# Mutating a minibinder against methylated-DNA--protein-cysteine methyltransferase

The target is the methylated-DNA--protein-cysteine methyltransferase from Alteromonadales.

Target sequence: MNKNEKIQYIARLIPSGKVATYGQVADLAGFPNGARMVGRALAAAPEGSQIPWHRIINSQGKISLPKDSNAYREQMERLRSEGVIITNGKIKMSEYCWHPDSATLILSIPF

Starting binder sequence: MREEVEKLLDELAKLVDNGKNFTEKEKMQLNGYFIEFEEAEDDEEELEYVYERALKTYRRLKKKSQ

Co-folded model of the target and the binder:
């Protein structure tokens, strides 16, 4: 798998009701300090990829889209429908951050 | 270069907001570009790279919306 496909693979594993930061997704995919690579992987994703992009947020627990956009509202609504509480645009990461077994997950990534 | 990228991404967001037929892929592209912009900070090479791809997407979606 190329870099984008590895990142997309990790993103698909984020469970409903949990979130991950861009840096966390990149680290799990094998790219430390690669948060910007997550943006590239989402922008390059093929039609019909079914990636739960709404579950990936910035390190501050916030959505990167503009607050006055419909895309922002859609991401927030999807998260809320999955049981994630968002208060003043912030997600409580201590409750909602995804904590997979990193070693097991990294070893499972296809070539 | 940051101001130019931000202006373009804001215009792209408005296109997606007003479009009725834009796909899940196109929404994910928009999100991806904002992530790249946020993470690029003052890195001019990263800003140019996201600008070029976002501009191509903007032109395609603008033509689709007409």
């Amino acid at each position: 798998m190329n870099k984008n496909e590895k990142i997309q693979y990790i993103a698909r594993l984020i469970p409903s009701g949990k979130v991950a930061t861009y840096g966390q997704v990149a680290d799990l995919a094998g790219f430390p300090n690669g948060a910007r690579m997550v943006g590239r992987a989402l922008a390059a994703a093929p039609e019909g990829s079914q990636i739960p992009w709404h579950r990936i947020i910035n390190s501050q627990g916030k959505i990167s889209l503009p607050k006055d956009s419909n895309a922002y509202r859609e991401q927030m609504e999807r998260l809320r429908s999955e049981g994630v509480i968002i208060t003043n645009g912030k997600i409580k990461m201590s409750e909602y951050c995804w904590h997979p077994d990193s070693a097991t997950l990294i070893l499972s990534i296809p070539f | 270069m940051r101001e130019e990228v931000e202006k373009l991404l804001d215009e792209l967001a408005k296109l997606v907001d007003n479009g009725k037929n834009f796909t899940e892929k196109e929404k994910m592209q928009l999100n991806g570009y904002f992530i790249e912009f946020e993470e690029a900070e003052d890195d001019e090479e990263e800003l140019e790279y996201v600008y070029e791809r976002a501009l191509k997407t903007y032109r395609r979606l603008k033509k689709k919306s007409q």

Every structure described here, and every gain, loss or tie in binding, is a computational estimate rather than a measurement.

1. The first candidate is Asp17Asn/Met28Gln. In the starting binder, our current lead, Asp17 rests against target Ser69 and Asn70, while Met28 sits among target Leu42, Ala45, Ile51 and Trp53. Predicted affinity decreases relative to the lead. Asn17 keeps its neighbours, but Gln28 loses Ala45 and hydrogen bonds to the Leu42 backbone. A polar amide probably suits this greasy pocket poorly, though the mutations are not separated.

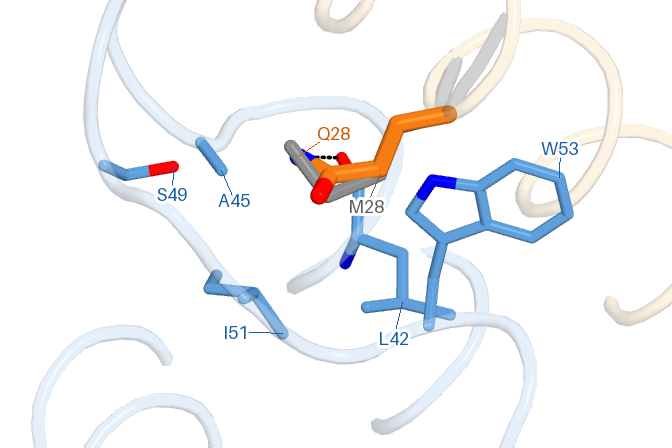
Met28Gln, with the old side chain gray, the new one orange, and target Leu42, Ala45, Ile51 and Trp53 blue. Only one of the repeated predictions is pictured each time, with dashes for its possible hydrogen bonds; the text goes by what most predictions agree on, which may be fewer bonds.

2. Lys25Met/Asp43Arg changes a lysine lying against target Glu47 and a loop aspartate that grazes target Arg36. Computed binding comes out weaker than for the current lead. Met25 adds contact with target Pro46, while Arg43 puts a positive charge beside Arg36. That repulsion could explain the loss, as could removing the positive charge near Glu47.

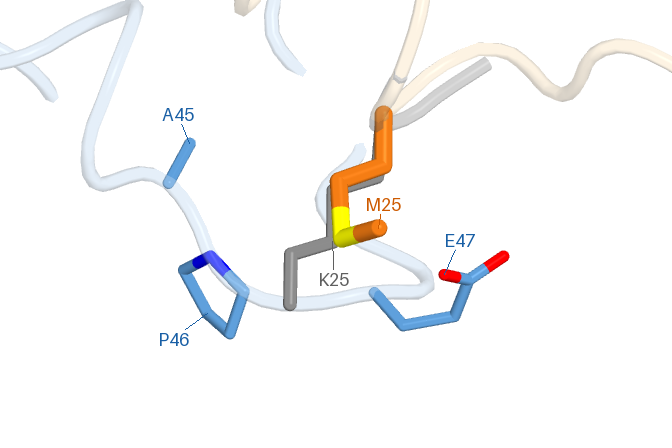
Lys25Met beside target Ala45, Pro46 and Glu47.

3. Gly32Lys/Glu46Trp replaces a glycine just within reach of target Gly39, Leu42 and Ala43, and a glutamate salt-bridged to target Arg36 and Arg40. The pair is predicted to make the binder far less potent at binding than the current lead. The model cannot place this binder reliably, so there are no contacts to interpret. Crowding at binder position 32 and lost charge pairing are both plausible.

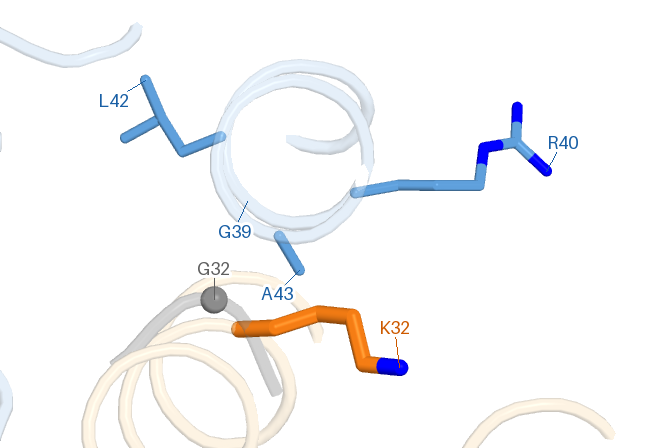
Gly32Lys with target Gly39, Arg40, Leu42 and Ala43.

4. Asp17Asn/Met28Phe returns to the aspartate beside target Asn70 and the methionine in the pocket by target Trp53. This variant's modelled affinity falls sharply. Asn17 behaves as before, while Phe28 touches target Ala45, Ser49 and Trp53 but loses Leu42 and Ile51. Only residue 28 differs from candidate 1, so phenylalanine fares worse than glutamine, presumably because a rigid ring cannot follow methionine's path into the pocket.

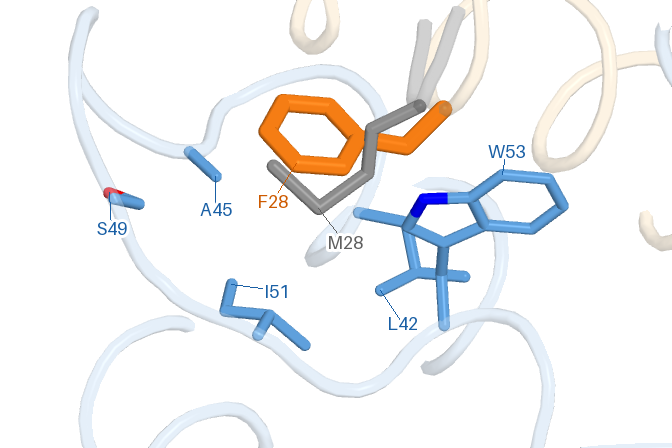
Met28Phe among target Leu42, Ala45, Ser49, Ile51 and Trp53.

5. Met28Phe/Ile35Phe combines the same pocket mutation with one at an isoleucine that meets target Tyr22 and Gly39. Against the current lead, predicted affinity decreases greatly. Phe28 retains only target Leu42 and Trp53, and Phe35 leaves Gly39 to lie against target Tyr22, Ala35 and Asn58. Contacts change elsewhere along the binder's second helix too, suggesting that the rings disturb its seating.

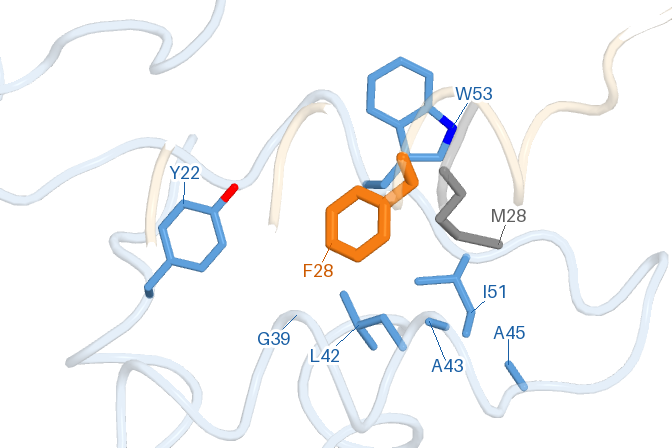
Met28Phe with target Leu42, Ala45, Ile51 and Trp53.

6. Asn31His/Glu36Ile alters an asparagine touching target Trp53 and Leu65, and a glutamate that lies over target Gly39 and pairs with Arg40. Computed binding comes out about equal to the current lead. His31 keeps only Trp53, while Ile36 covers Gly39 and Arg40 without the salt bridge. Packing may matter more than charge at binder position 36. The lead is unchanged.

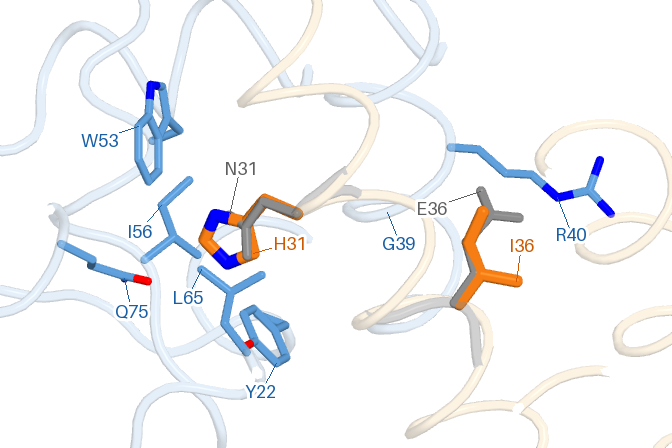
Asn31His/Glu36Ile with target Gly39, Arg40, Trp53 and Leu65.

7. Glu36Met/Arg53Leu removes opposite binder charges near target Arg40: the glutamate paired with it and an arginine close by. The mutations are expected to leave the binder about as potent at binding as the current lead. Met36 stays against target Gly39 and Arg40, and Leu53 makes no consistent contact. Losing an attraction and a repulsion together may cancel out, or neither may matter much.

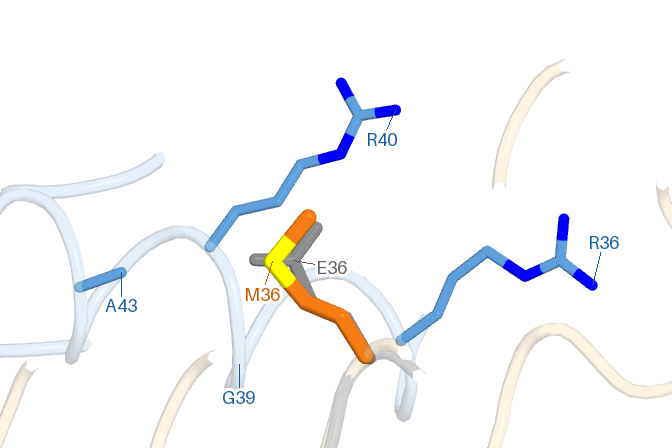
Glu36Met near target Arg36, Gly39, Arg40 and Ala43.

8. In Glu24Asp/Lys25Tyr, the original glutamate hydrogen bonds to target Trp53 and pairs with Arg78 while sitting near Glu74, and the lysine touches target Glu47. This variant's predicted affinity increases, and it becomes the current lead. The shorter Asp24 keeps the favorable interactions without the close approach to Glu74. Tyr25 spreads over target Pro46 and Glu47 and hydrogen bonds to the Ala45 backbone. Reduced repulsion and broader packing could each contribute.

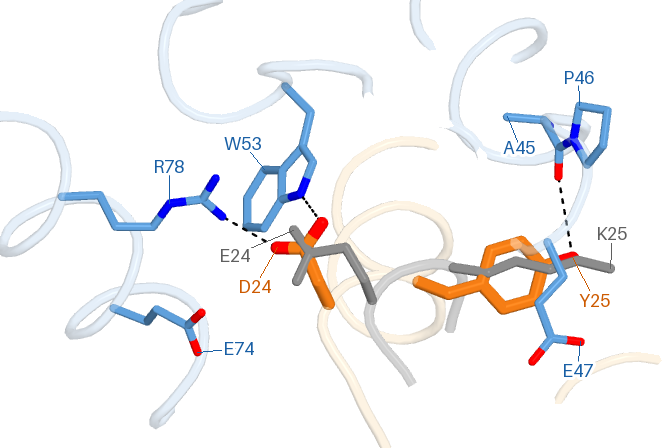
Glu24Asp/Lys25Tyr with target Ala45, Pro46, Glu47, Trp53, Glu74 and Arg78.

9. Asp17Gly/Glu38Phe replaces the aspartate against target Ser69 and Asn70, and a glutamate hydrogen bonded to target Asn58 and Ser64. Modelled affinity decreases relative to the current lead. Gly17 offers only a backbone hydrogen bond to Asn70, and Phe38 leans on Ser64 with no polar bonding. Either loss could matter, and glycine may also loosen the binder's first helix.

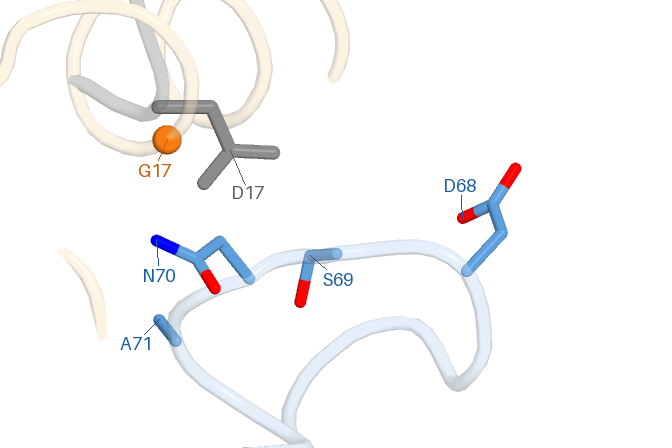
Asp17Gly beside target Asp68, Ser69, Asn70 and Ala71.

10. Lys27Ile/Glu36Met changes a lysine that touches target Trp53 and Ala71 and pairs with Glu74, plus the glutamate paired with target Arg40. Computed binding comes out stronger than for the current lead, so both mutations carry forward. The salt bridges go, but Ile27 keeps Trp53 and Ala71, Met36 covers target Gly39 and Arg40, and binder Phe22 settles against target Asn70, Ala71 and Glu74. Better nonpolar packing seems to outweigh the losses, which include binder Tyr25's hydrogen bond. The tie in candidate 7 points toward Ile27 without isolating it.

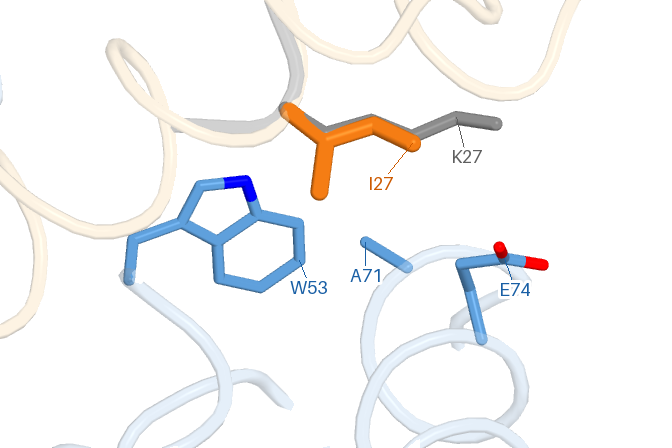
Lys27Ile with target Trp53, Ala71 and Glu74.

11. Phe34His/Tyr49Trp exchanges binder rings that rest on target Pro66 and Arg40, respectively. The pair is predicted to render the binder less potent at binding than the current lead. His34 reaches target Ser64 and Leu65 as well as Pro66, and Trp49 stays on Arg40. The contacts alone don't explain the decline, though histidine may be too polar for this patch.

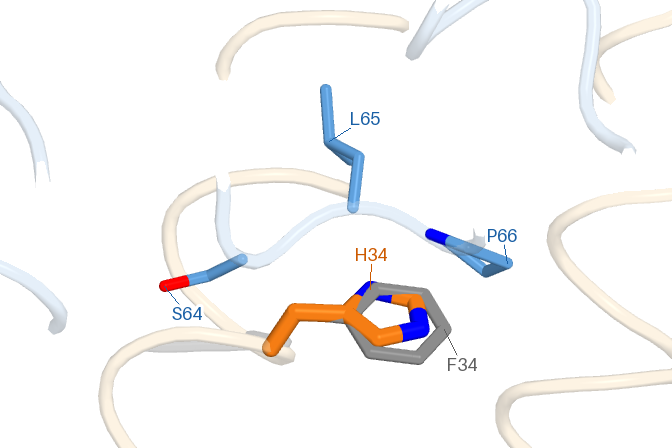
Phe34His beside target Ser64, Leu65 and Pro66.

12. Asp10Glu/Met36Gln changes an aspartate that only brushes target Pro66 and the methionine over target Gly39 and Arg40. This variant's predicted affinity is essentially maintained, and the lead stands. Glu10 has no lasting contact, while Gln36 keeps the packing and adds a hydrogen bond to the Gly39 backbone. Binder position 36 appears to accept polar and nonpolar side chains alike.

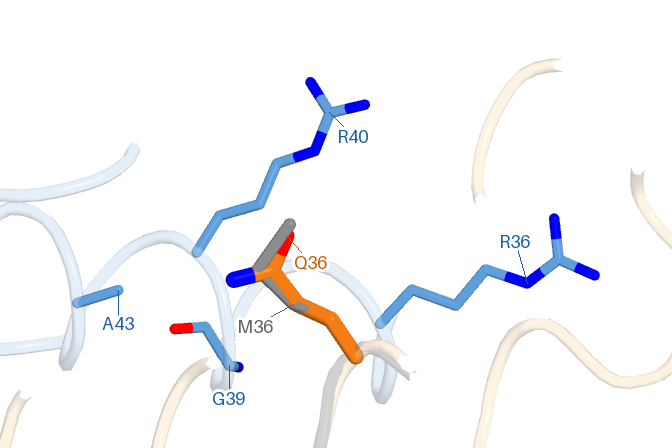
Met36Gln near target Arg36, Gly39, Arg40 and Ala43.

13. Ile35Leu/Tyr49Gln replaces the isoleucine against target Tyr22 and Gly39, and the tyrosine lying on target Arg40. Computed affinity drops steeply from that of the current lead. Leu35 has the same partners, Gln49 scarcely reaches Arg40, and binder Glu38 and Glu39 now engage target Tyr22. Losing the ring over the arginine may be costly, and leucine's different branching may reseat the helix, but these effects cannot be told apart here.

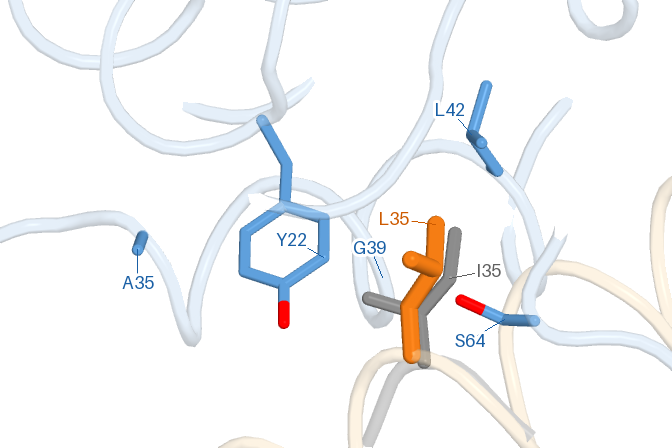
Ile35Leu with target Tyr22, Ala35, Gly39, Leu42 and Ser64.

14. Asp43Glu/Glu46Arg alters acids that, in the current lead, form salt bridges with target Arg36 and Arg40, respectively. Predicted binding comes out about equal, and neither mutation is kept. Glu43 loses steady contact, and Arg46 lies against Arg36 despite their like charges. The contacts would suggest a penalty, so perhaps these salt bridges are solvent-exposed and worth little.

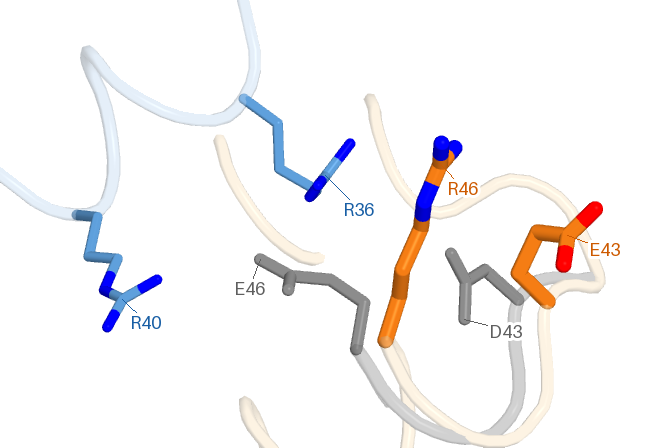
Asp43Glu/Glu46Arg with target Arg36 and Arg40.

15. Met28Trp/Gln29Tyr changes the pocket methionine and its neighbour, which hydrogen bonds to the backbone of target Ala43. The mutations are expected to make the binder much less potent at binding than the current lead. Trp28 touches only target Trp53, Tyr29 makes just glancing contacts, and binder Asp24 loses its hydrogen bond to Trp53. As with phenylalanine, the ring at 28 probably cannot fit the pocket, and losing the glutamine may add to the damage.

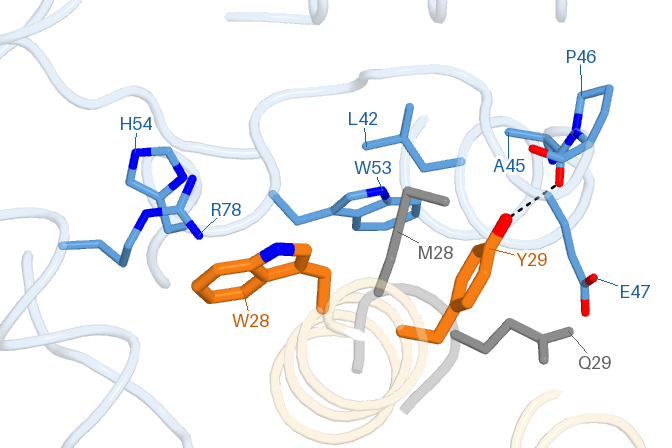
Met28Trp/Gln29Tyr with target Leu42, Ala45, Pro46 and Trp53.

16. Tyr25Lys/Gly32Tyr puts lysine back where tyrosine covers target Pro46 and Glu47, and replaces the glycine facing target Gly39, Leu42 and Ala43. This variant's modelled affinity decreases greatly. Tyr32 meets target Tyr22 and Gly39, the binder shifts on the target, and Lys25 is left almost out of contact. A bulky side chain at 32 plausibly wedges the helix out of place, although the reversion may contribute.

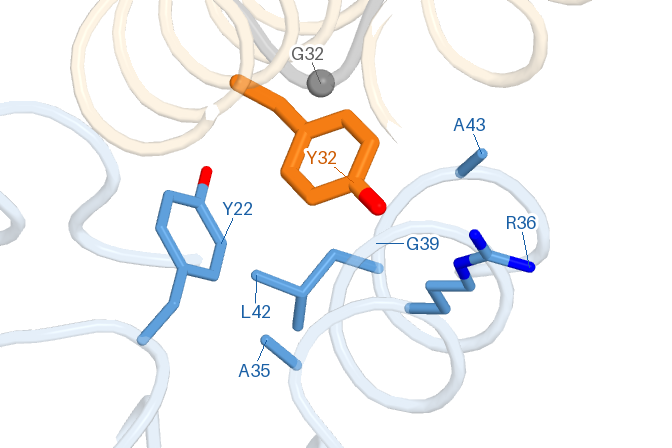
Gly32Tyr among target Tyr22, Gly39, Leu42 and Ala43.

17. Ile27Met/Gly32Asn changes that same glycine and the isoleucine against target Trp53 and Ala71. Predicted affinity holds at about the level of the current lead, which stays. Met27 additionally reaches target Glu74. Asn32 touches target Leu42 and hydrogen bonds to Tyr22 and the Gly39 backbone, while binder Met28 loses target Leu42 and Ala45. A small polar residue apparently fits at 32, with its new bonds perhaps offset by poorer pocket packing.

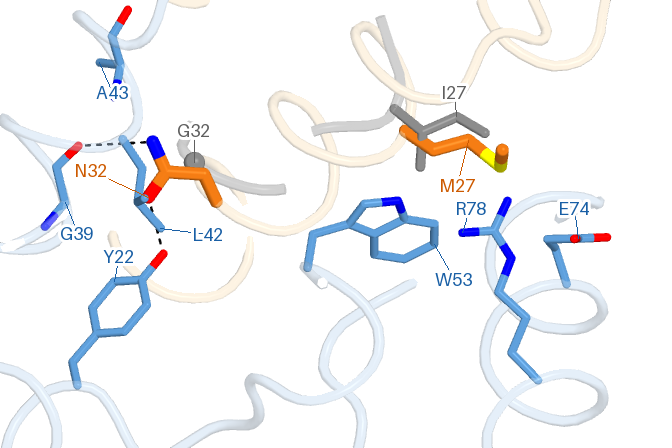
Ile27Met/Gly32Asn with target Tyr22, Gly39, Leu42, Trp53 and Glu74.

18. Glu38Phe/Glu39Leu replaces the glutamate bonded to target Asn58 and Ser64, and its neighbour against target Ala35 and Arg36. Computed binding comes out level with the current lead, which is retained. Phe38 again simply rests on Ser64, and Leu39 preserves the packing and the backbone hydrogen bond to Arg36. The hydrogen bonds of Glu38 look dispensable, which casts suspicion on Asp17Gly in candidate 9.

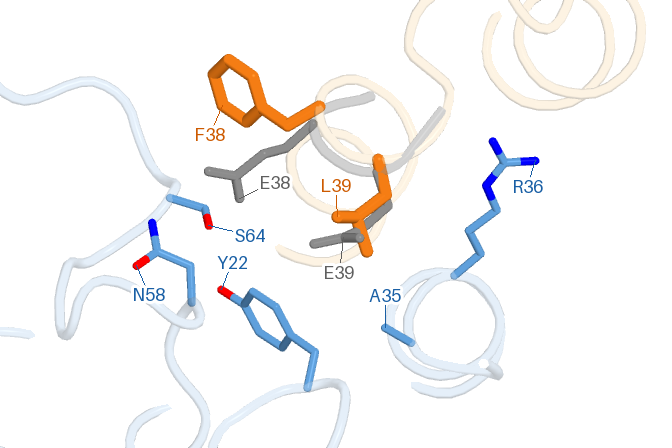
Glu38Phe/Glu39Leu with target Tyr22, Ala35, Arg36, Asn58 and Ser64.

19. Asp17Tyr/Asp43Ile removes the aspartate that touches target Ser69 and bonds to the Asn70 backbone, and the one paired with target Arg36. The pair is predicted to leave the binder less potent at binding than the current lead. Tyr17 touches only Asn70, without the hydrogen bond, and Ile43 makes no stable contact. Since candidate 14 tolerates losing the Arg36 salt bridge, position 17 is the likelier cause.

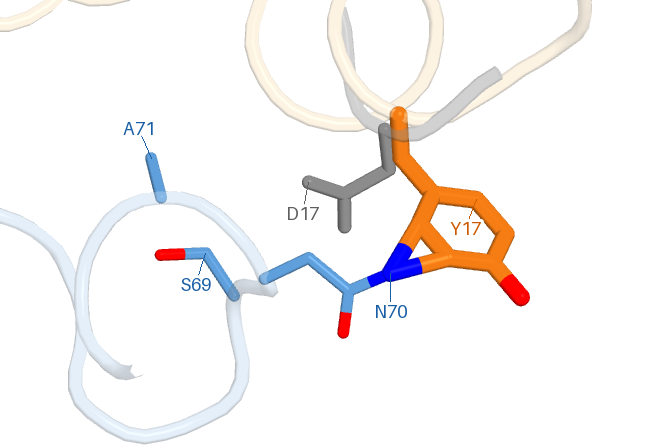
Asp17Tyr beside target Ser69, Asn70 and Ala71.

The best design overall is candidate 10, carrying Glu24Asp/Lys25Tyr/Lys27Ile/Glu36Met. It is predicted to bind far better than the starting design, with a confidently modelled interface.

Final binder sequence: MREEVEKLLDELAKLVDNGKNFTDYEIMQLNGYFIMFEEAEDDEEELEYVYERALKTYRRLKKKSQ

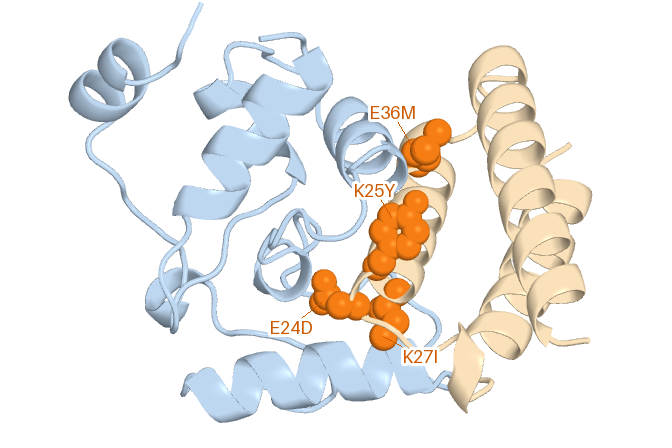
The whole final complex, with the target pale blue, the binder pale orange, and side chains that differ from the start as orange spheres.

The predictions favor a binder whose second helix lies close along the target and carries most of the interface. At binder position 28 they favor flexible, nonpolar methionine in the pocket of target Leu42, Ala45, Ile51 and Trp53. Around it they favor a short acid at 24 for target Trp53 and Arg78, tyrosine at 25 over target Pro46 and Glu47, and a nonpolar side chain at 27 against target Trp53 and Ala71. These preferences are inferred from paired mutations, as is the case for keeping binder Asp17, Gln29, Phe34, Ile35 and Tyr49.

Binder position 36 seems to need only a side chain that covers target Gly39 and Arg40, and the acids at binder positions 38, 39, 43 and 46 can be changed in some combinations at no predicted cost. What the predictions disfavor in the binder is an aromatic ring or an amide at 28, a long or bulky residue at 32, a reshaped side chain at 35, and the loss of a short hydrogen-bonding side chain at 17.